Interface edits in an antibody Fv designed against TonB

The target was the energy transducer TonB from Prevotellaceae, possibly a single domain of it: AMGRVNVVFIVNEDGSLSDVKVIRSIIPELDKEAIRVVKSMPKWNPAKQNGKAVKMKYVVPVNFRSE

The starting Fv had this sequence: VH: QVQLVQSGAEVKKPGASVKVSCRASGYTSDNYYISWVRQAPGQGLEWMGWINVQHGASDYSQKLQGRVTMTTDTSTNTVYMELRTLQSDDTAVYYCARLVWVDDPHSFYFTMDVWGQGTTVTVSS VL: DVVMTQSPLSLPVTLGQPASISCRSSQSLLDSNGNNYLNWFQQGPGQSPRRLIYKASNRASGVPDRFSGSGSGTDFTLKISRVEAEDVGVYYCMQSIDMQFTFGGGTKVEIK

Modelled complex:
């Protein structure tokens, strides 16, 4: 792969995402594309604590191939 | 109180695979990360990878990419680490550890706070 | 790859005396908000590692105040102000800046 971009974000109580950003930049164009891909995902199931939905921080690696 | 209990010791021949389990108890969330770290005899700690137990997102060390797979069984709160094509230098104690987010609005910081007891895997011909 | 280098490899100390362990990173571990992605772990003989320090200087819960961490960027130090018998073991630093963790080689602390 050309590179790996780790995208971090918050999953809110309703499954929506916020604070989507890149921890470690490789190439700005790849960072923008990784963020776009994560933002295009459908809503996530929220994390639960003591049976109640809570905000939670996540990391998703996005791999880019040379082609 | 979070506890991680691992499966027992394993003896394997070169070329085989091993699957080590790590059962979590005491979690108040159904969404957490488990990391795996190994330690060869007399050597230091080597990170292997992590997995998010709810969504299955994972990442592996470059050295082990292609040989390691981490999976989950949410019905038993158990994570598995499978290492394939074992060689003698895979002999080590294998630890699971919880990745905890340090609640800080200014950082995205995960660290390993709770460790399992370790599982000895011996690879000998 | 981020390379973590610890020194010394072996540190014999007299009970009650201070000890100091160095950890150097091949890349800066400092983010734009001033956080240093450096952790310290302690591993007693025959035991699992346990966390001592996170974010370079924050003591984990239950860690005695004789342990302190300092440093920023690429150079970090773990200090034990007065070494006790229970402090024997191997100490590891670990960088955590991008969820691709790298440990230092370890420093063995022993009583002489």
């Amino acid at each position: 792969a050309m590179g790996r971009v780790n995208v971090v974000f918050i999953v809110n109580e309703d499954g929506s995402l916020s604070d989507v950003k890149v921890i470690r930049s490789i190439i700005p164009e790849l960072d923008k594309e990784a963020i776009r891909v994560v933002k295009s995902m459908p809503k996530w199931n929220p994390a639960k604590q003591n049976g109640k939905a809570v905000k939670m921080k996540y990391v998703v690696p996005v791999n880019f191939r040379s082609e | 109180q979070v506890q991680l209990v691992q499966s027992g010791a394993e003896v394997k021949k070169p070329g085989a695979s091993v699957k080590v389990s790590c059962r979590a108890s005491g979690y108040t969330s159904d969404n957490y990360y488990i990391s795996w770290v190994r330690q060869a005899p007399g050597q230091g700690l080597e990170w292997m990878g992590w997995i998010n137990v709810q969504h299955g997102a994972s990442d592996y060390s470059q050295k082990l990419q292609g040989r390691v797979t981490m999976t989950t069984d949410t019905s038993t709160n158990t994570v598995y680490m499978e290492l394939r094509t074992l060689q003698s230098d895979d002999t080590a104690v294998y630890y699971c550890a919880r990745l905890v987010w340090v609640d800080d609005p200014h950082s995205f910081y995960f660290t390993m706070d709770v460790w399992g007891q370790g599982t000895t895997v011996t690879v000998s011909s | 790859d981020v390379v973590m280098t610890q020194s010394p490899l072996s540190l014999p100390v007299t009970l009650g005396q201070p000890a100091s362990i160095s950890c150097r990173s091949s890349q800066s571990l400092l983010d734009s908000n001033g956080n240093n992605y450096l952790n310290w772990f302690q591993q007693g003989p025959g035991q699992s590692p346990r966390r001592l320090i996170y974010k370079a200087s924050n003591r984990a819960s239950g860690v005695p105040d004789r342990f302190s961490g300092s440093g920023s960027g690429t150079d970090f130090t773990l200090k034990i102000s007065r070494v006790e018998a229970e402090d024997v073991g191997v100490y590891y630093c670990m960088q955590s800046i991008d969820m691709q963790f790298t440990f230092g080689g370890g420093t063995k602390v022993e009583i002489k």

The site centered on target strand residues K57, Y58 and V59, met mainly by the heavy chain. Heavy loops also reached target W44, A47 and K48, while the light chain met target N6 and R24. Numbering is sequential along each chain. All structures and binding effects described here were computed, not measured. Each mutant was made from, and compared with, the best design so far, called the incumbent.

Heavy H55R + light I97V was predicted to be neutral and was not kept. In CDR-H2, arginine lay against target W44 and Y58 as histidine had, while the CDR-L3 valine met target R24 instead of grazing I23. A few contacts lapsed elsewhere.

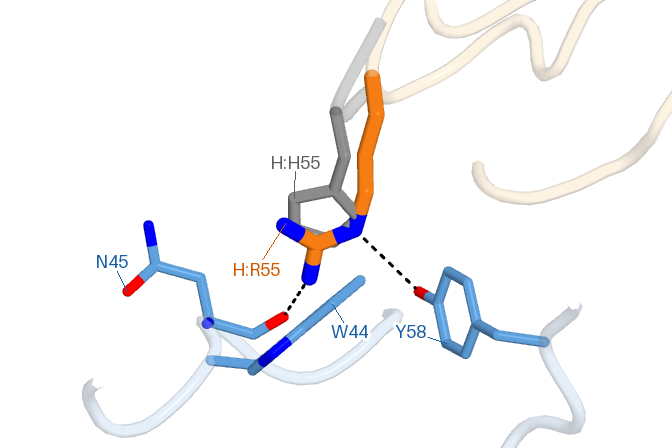
Heavy H55R is shown with the old side chain in gray, the new in orange, and target W44, N45 and Y58 in blue. Throughout, dashed lines are the polar contacts of just the one model drawn; the discussion ignores those that don't recur across predictions.

Heavy T28W + heavy A57G + heavy D104V was predicted to weaken binding. Heavy T28 and D104 had made backbone hydrogen bonds to target N50 and K57, respectively, and heavy A57 had skimmed target V59. The mutant could not be placed reliably, leaving the cause unresolved.

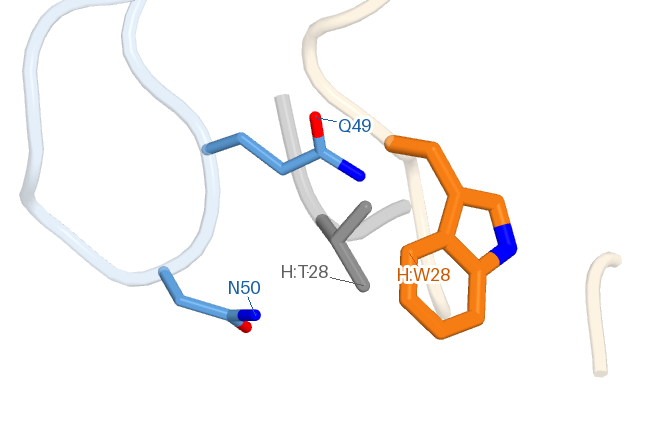
Heavy T28W is overlaid on the earlier pose, beside target Q49 and N50.

Heavy S29Q + heavy Y33W left predicted binding about the same and was set aside. Both CDR-H1 positions lost hydrogen bonds to the target backbone, at K48 and V59, respectively. New packing of the tryptophan against target Y58 may have compensated.

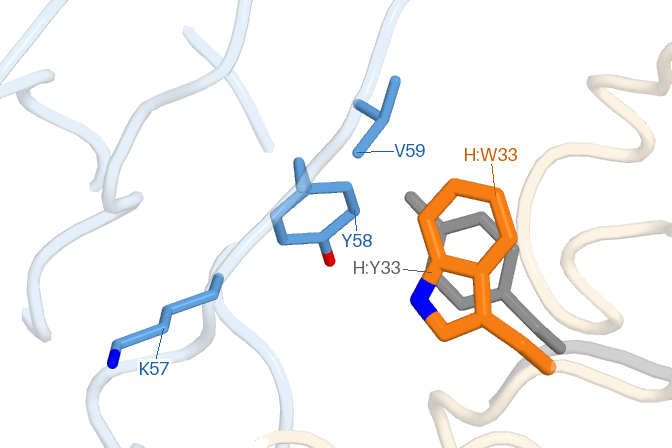
Heavy Y33W is shown with target K57, Y58 and V59.

Heavy S29E + heavy F108T + light D98N was predicted to be neutral, so the incumbent stood. The smaller CDR-H3 threonine still met target V8 and K57 but not I23. Light N98 took up contact with target I23 in place of N6 and R24, perhaps offsetting that loss. Hydrogen bonds to target K48, K57 and R24 also lapsed.

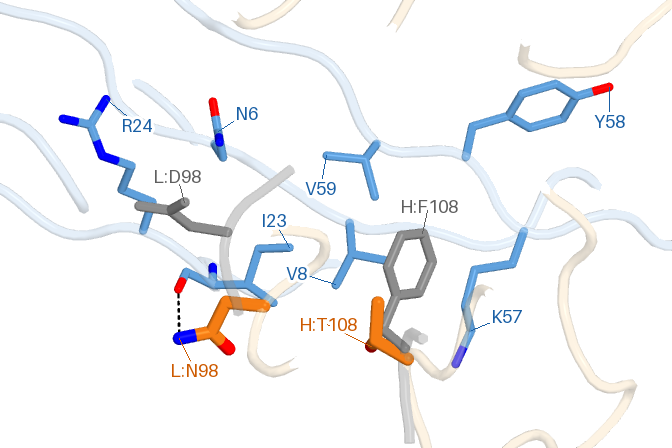
Heavy F108T and light D98N appear with target N6, V8, I23, R24 and K57.

Heavy H55R + heavy W101F was predicted to strengthen binding greatly, and this mutant became the incumbent. In CDR-H3, tryptophan had rested only on target K57, whereas phenylalanine spanned K57, Y58 and V59. Heavy R55 kept target W44 but left Y58. Heavy V102 gained a backbone hydrogen bond to target K57, and heavy Y33 and F108 gained packing on target V59 and I10, respectively, although CDR-H1 shed some other contacts. The smaller ring may have seated the loop better along the strand, but neither edit was tested alone.

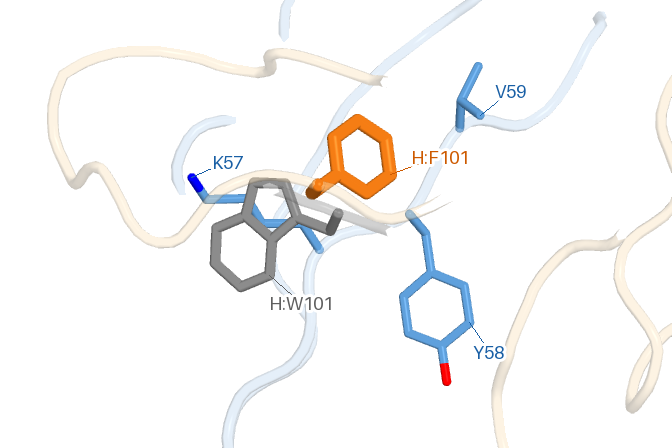
Heavy W101F is shown beside target K57, Y58 and V59.

With heavy V102P + heavy D104E + light I97V, predicted binding was weaker. Both heavy positions retained their backbone bonds to target K57, and light V97 still met target R24. Heavy F101 lost contact with target V59, possibly because the adjacent proline constrained the loop.

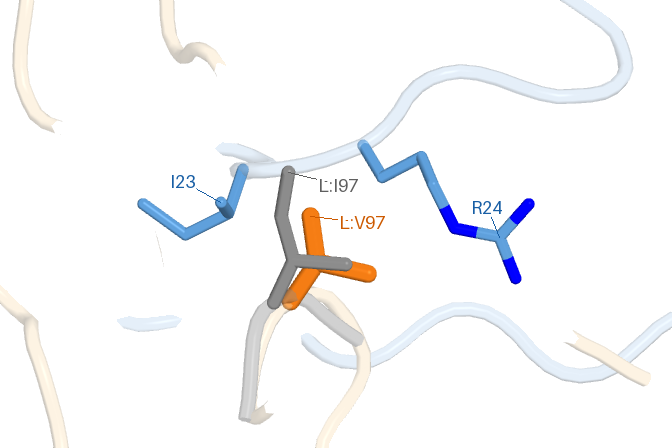
Light I97V is shown with target I23 and R24.

Heavy D30R + heavy D104E made little difference to predicted binding and was not retained. Arginine gave up the aspartate's hydrogen bond to the target K48 backbone. Glutamate preserved the bond to target K57, consistent with a contact made by the binder's main chain.

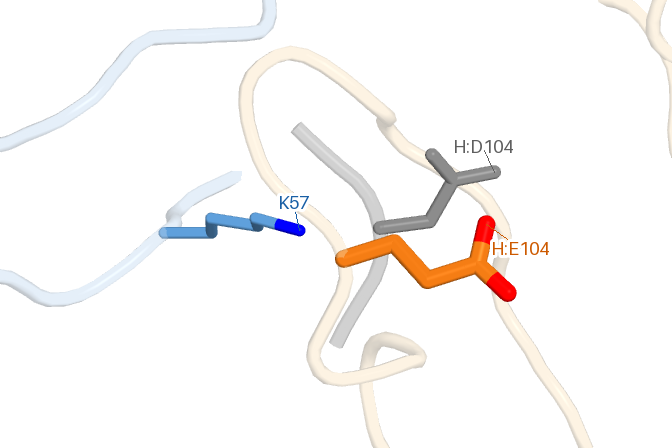
Heavy D104E appears next to target K57.

Heavy N31P + heavy F101W + heavy S107D was predicted to impair binding. In CDR-H1, proline met target A47, V54 and M56 instead of Y58, while heavy D107 kept the backbone bond to target K57. The restored tryptophan covered target M56 and K57 but not Y58 or V59, and heavy Y33 and W50 also lost packing on target V59. This suggested that covering that valine mattered, though the edits were not separated.

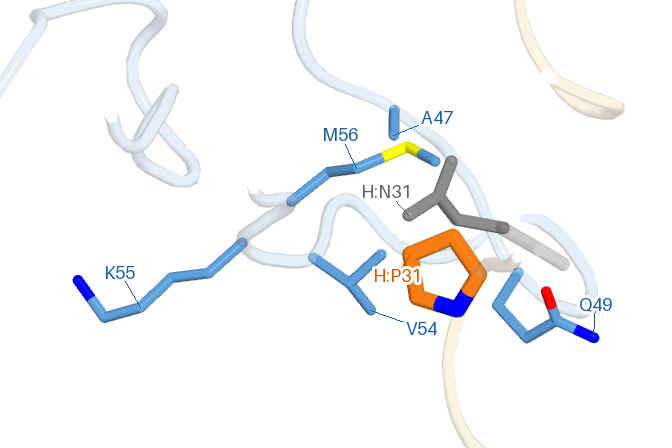
Heavy N31P is shown with target A47, V54 and M56, with the old binder overlaid on the new pose.

Heavy S29T + light Y37L was predicted to be deleterious. Threonine turned glancing contacts into a hydrogen bond to the target K48 backbone and packing on M56. However, the CDR-L1 leucine lost the tyrosine's marginal contact with target I23, and heavy Y33 lost its packing against target V59. These hydrophobic losses may have outweighed the gains.

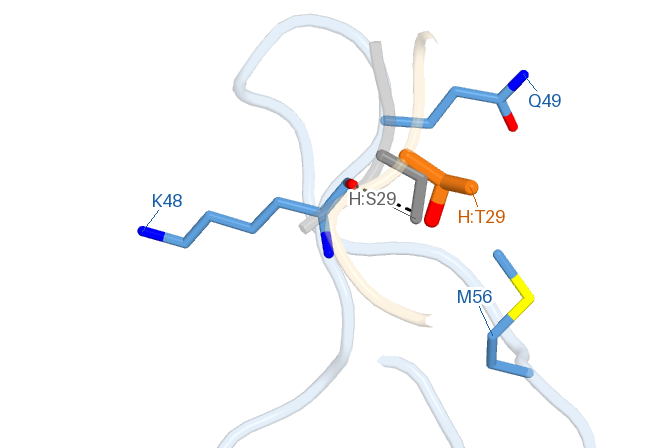
Heavy S29T is shown with target K48, Q49 and M56.

For heavy S29Y + heavy F101Y + heavy F110Y, predicted binding was far weaker. Both CDR-H3 phenylalanines had lain against target V59, where added hydroxyls might be costly to bury. No dependable pose emerged to support that inference, and the bulkier heavy Y29 could also have contributed.

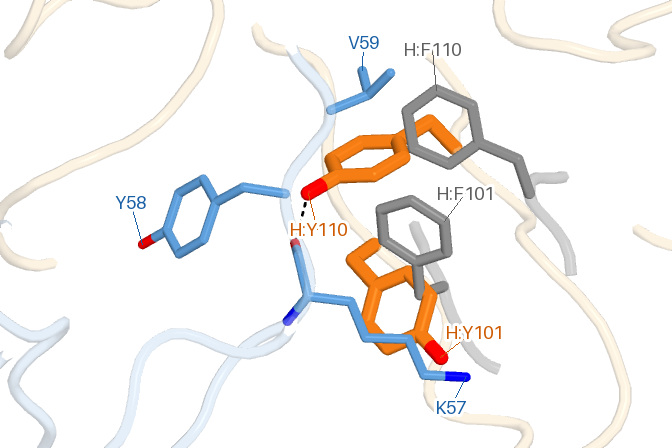
Heavy F101Y and heavy F110Y appear with target K57, Y58 and V59.

Heavy S29E + heavy Q54M + light Y37L was predicted to weaken binding. Glutamate settled against target Q49 and M56, while the CDR-H2 methionine, like the glutamine before it, only brushed the target. Light L37 again lost target I23, and heavy F108 lost target I10. Both mutants carrying light Y37L thus fared worse, casting suspicion on that edit without isolating it.

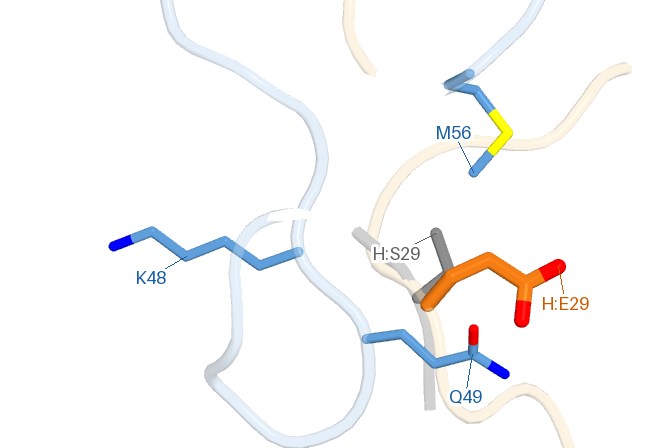
Heavy S29E is shown with target K48, Q49 and M56.

Heavy V53F + heavy H106K + light M99F was predicted to improve binding, and all three edits passed into the incumbent. In CDR-L3, methionine had met only target N6, whereas phenylalanine also covered V8, I23 and V59, a nonpolar patch suited to a broad ring. Neither heavy position contacted the target consistently before or after, making light M99F the likeliest, though unproven, contributor.

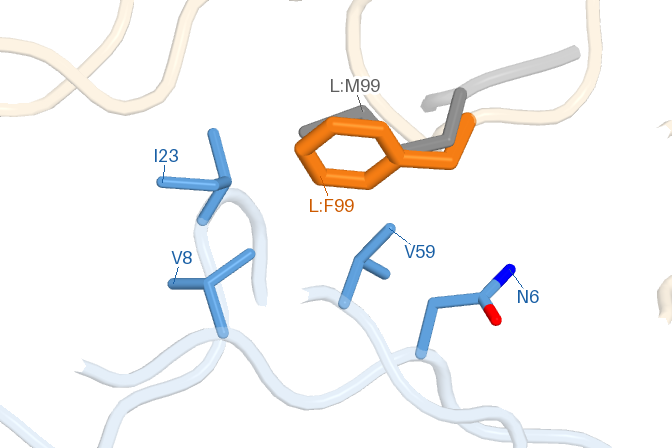
Light M99F is shown with target N6, V8, I23 and V59.

With heavy R55K + heavy F110R + light S28D, predicted binding was weaker. Lysine lay against target W44 and Y58 but lacked the hydrogen bond arginine now made to the target N45 backbone. Heavy R110 abandoned target V59, light D28 lost a faint contact with target R24, and light Y37 and F99 came away from target I23. A charge may have been poorly tolerated at this nonpolar patch.

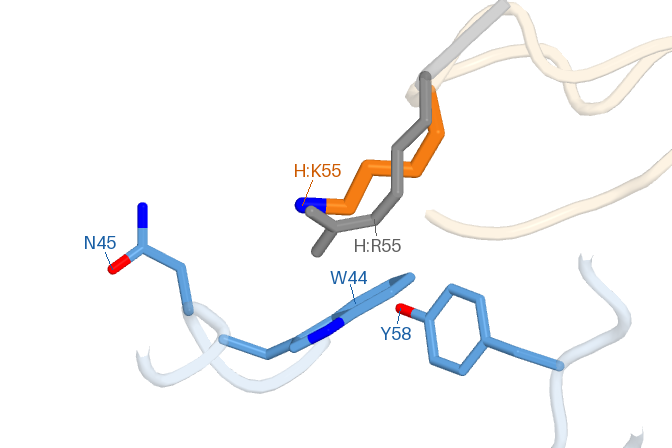
Heavy R55K is shown with target W44, N45 and Y58.

Heavy D30L + heavy Y33A was predicted to impair binding severely. Neither new residue held a contact. Heavy D30 had only grazed target A47 and K48, whereas heavy Y33 had both packed against target V59 and hydrogen-bonded to its backbone. Since tryptophan had been tolerated there earlier, losing the aromatic ring was the more plausible cause.

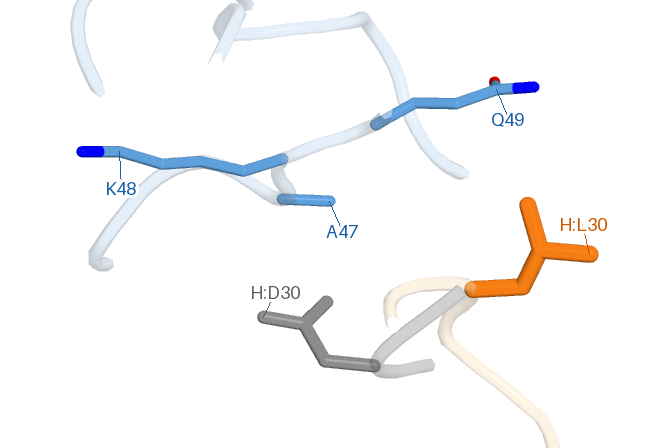
Heavy D30L appears with target A47, K48 and Q49.

Heavy S58L + heavy D59N + light F99W was predicted to be strongly deleterious. Heavy L58, like serine, skimmed target P61, and light W99 met the same residues as phenylalanine. In CDR-H2, asparagine hydrogen-bonded to target R4 but lost the aspartate's salt bridge to it and the bond to target N6. The missing charge was a likely cause, although tryptophan's bulk could not be excluded.

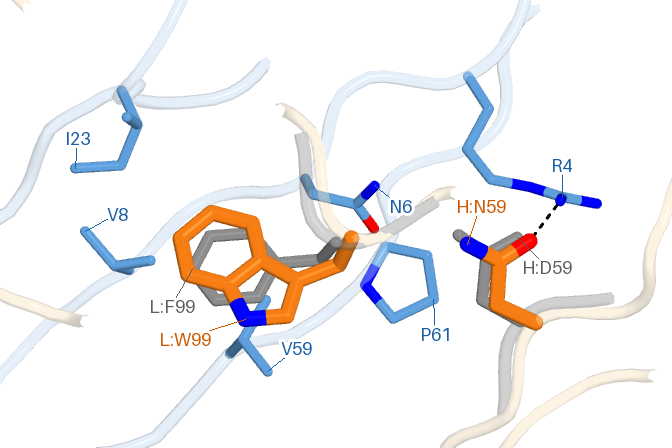
Light F99W and heavy D59N are shown with target R4, N6, V8, I23, V59 and P61.

The best design overall carried heavy V53F + heavy H55R + heavy W101F + heavy H106K + light M99F. Its predicted binding was far stronger than that of the starting Fv, and its interface was modelled with moderate confidence. Its sequence was: VH: QVQLVQSGAEVKKPGASVKVSCRASGYTSDNYYISWVRQAPGQGLEWMGWINFQRGASDYSQKLQGRVTMTTDTSTNTVYMELRTLQSDDTAVYYCARLVFVDDPKSFYFTMDVWGQGTTVTVSS VL: DVVMTQSPLSLPVTLGQPASISCRSSQSLLDSNGNNYLNWFQQGPGQSPRRLIYKASNRASGVPDRFSGSGSGTDFTLKISRVEAEDVGVYYCMQSIDFQFTFGGGTKVEIK

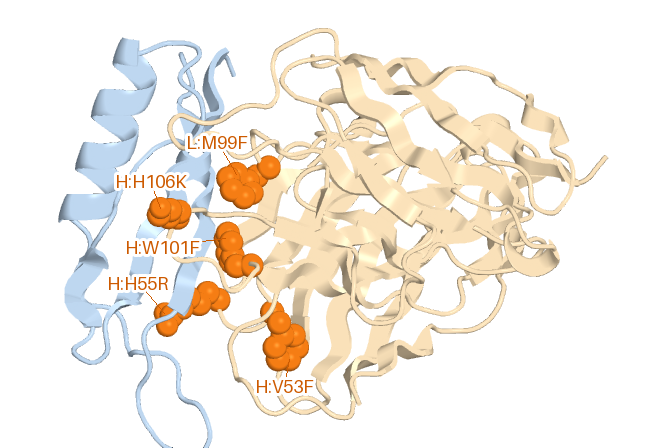
The final complex is shown with the target in pale blue, the binder in pale orange and the side chains that differ from the start as orange spheres.

Taken together, the predictions favored aromatic cover of the target K57 to V59 strand and the adjoining V8 and I23: phenylalanine at heavy 101, heavy 110 and light 99, an aromatic ring at heavy 33, and tyrosine at light 37. Heavy W50 and F108 added packing, though threonine was tolerated at the latter. Around this core they favored aspartate at heavy 59 opposite target R4, arginine at heavy 55 beside target W44 and N45, and a CDR-H3 backbone hydrogen-bonded to target K57. Extra contacts at heavy 29 brought no evident benefit. With the caveat that every edit was tried in combination, the predictions argued against enlarging the rings that cover target V59 at heavy 101 or light 99, adding hydroxyls or charge to that core, truncating heavy Y33, and neutralizing heavy D59.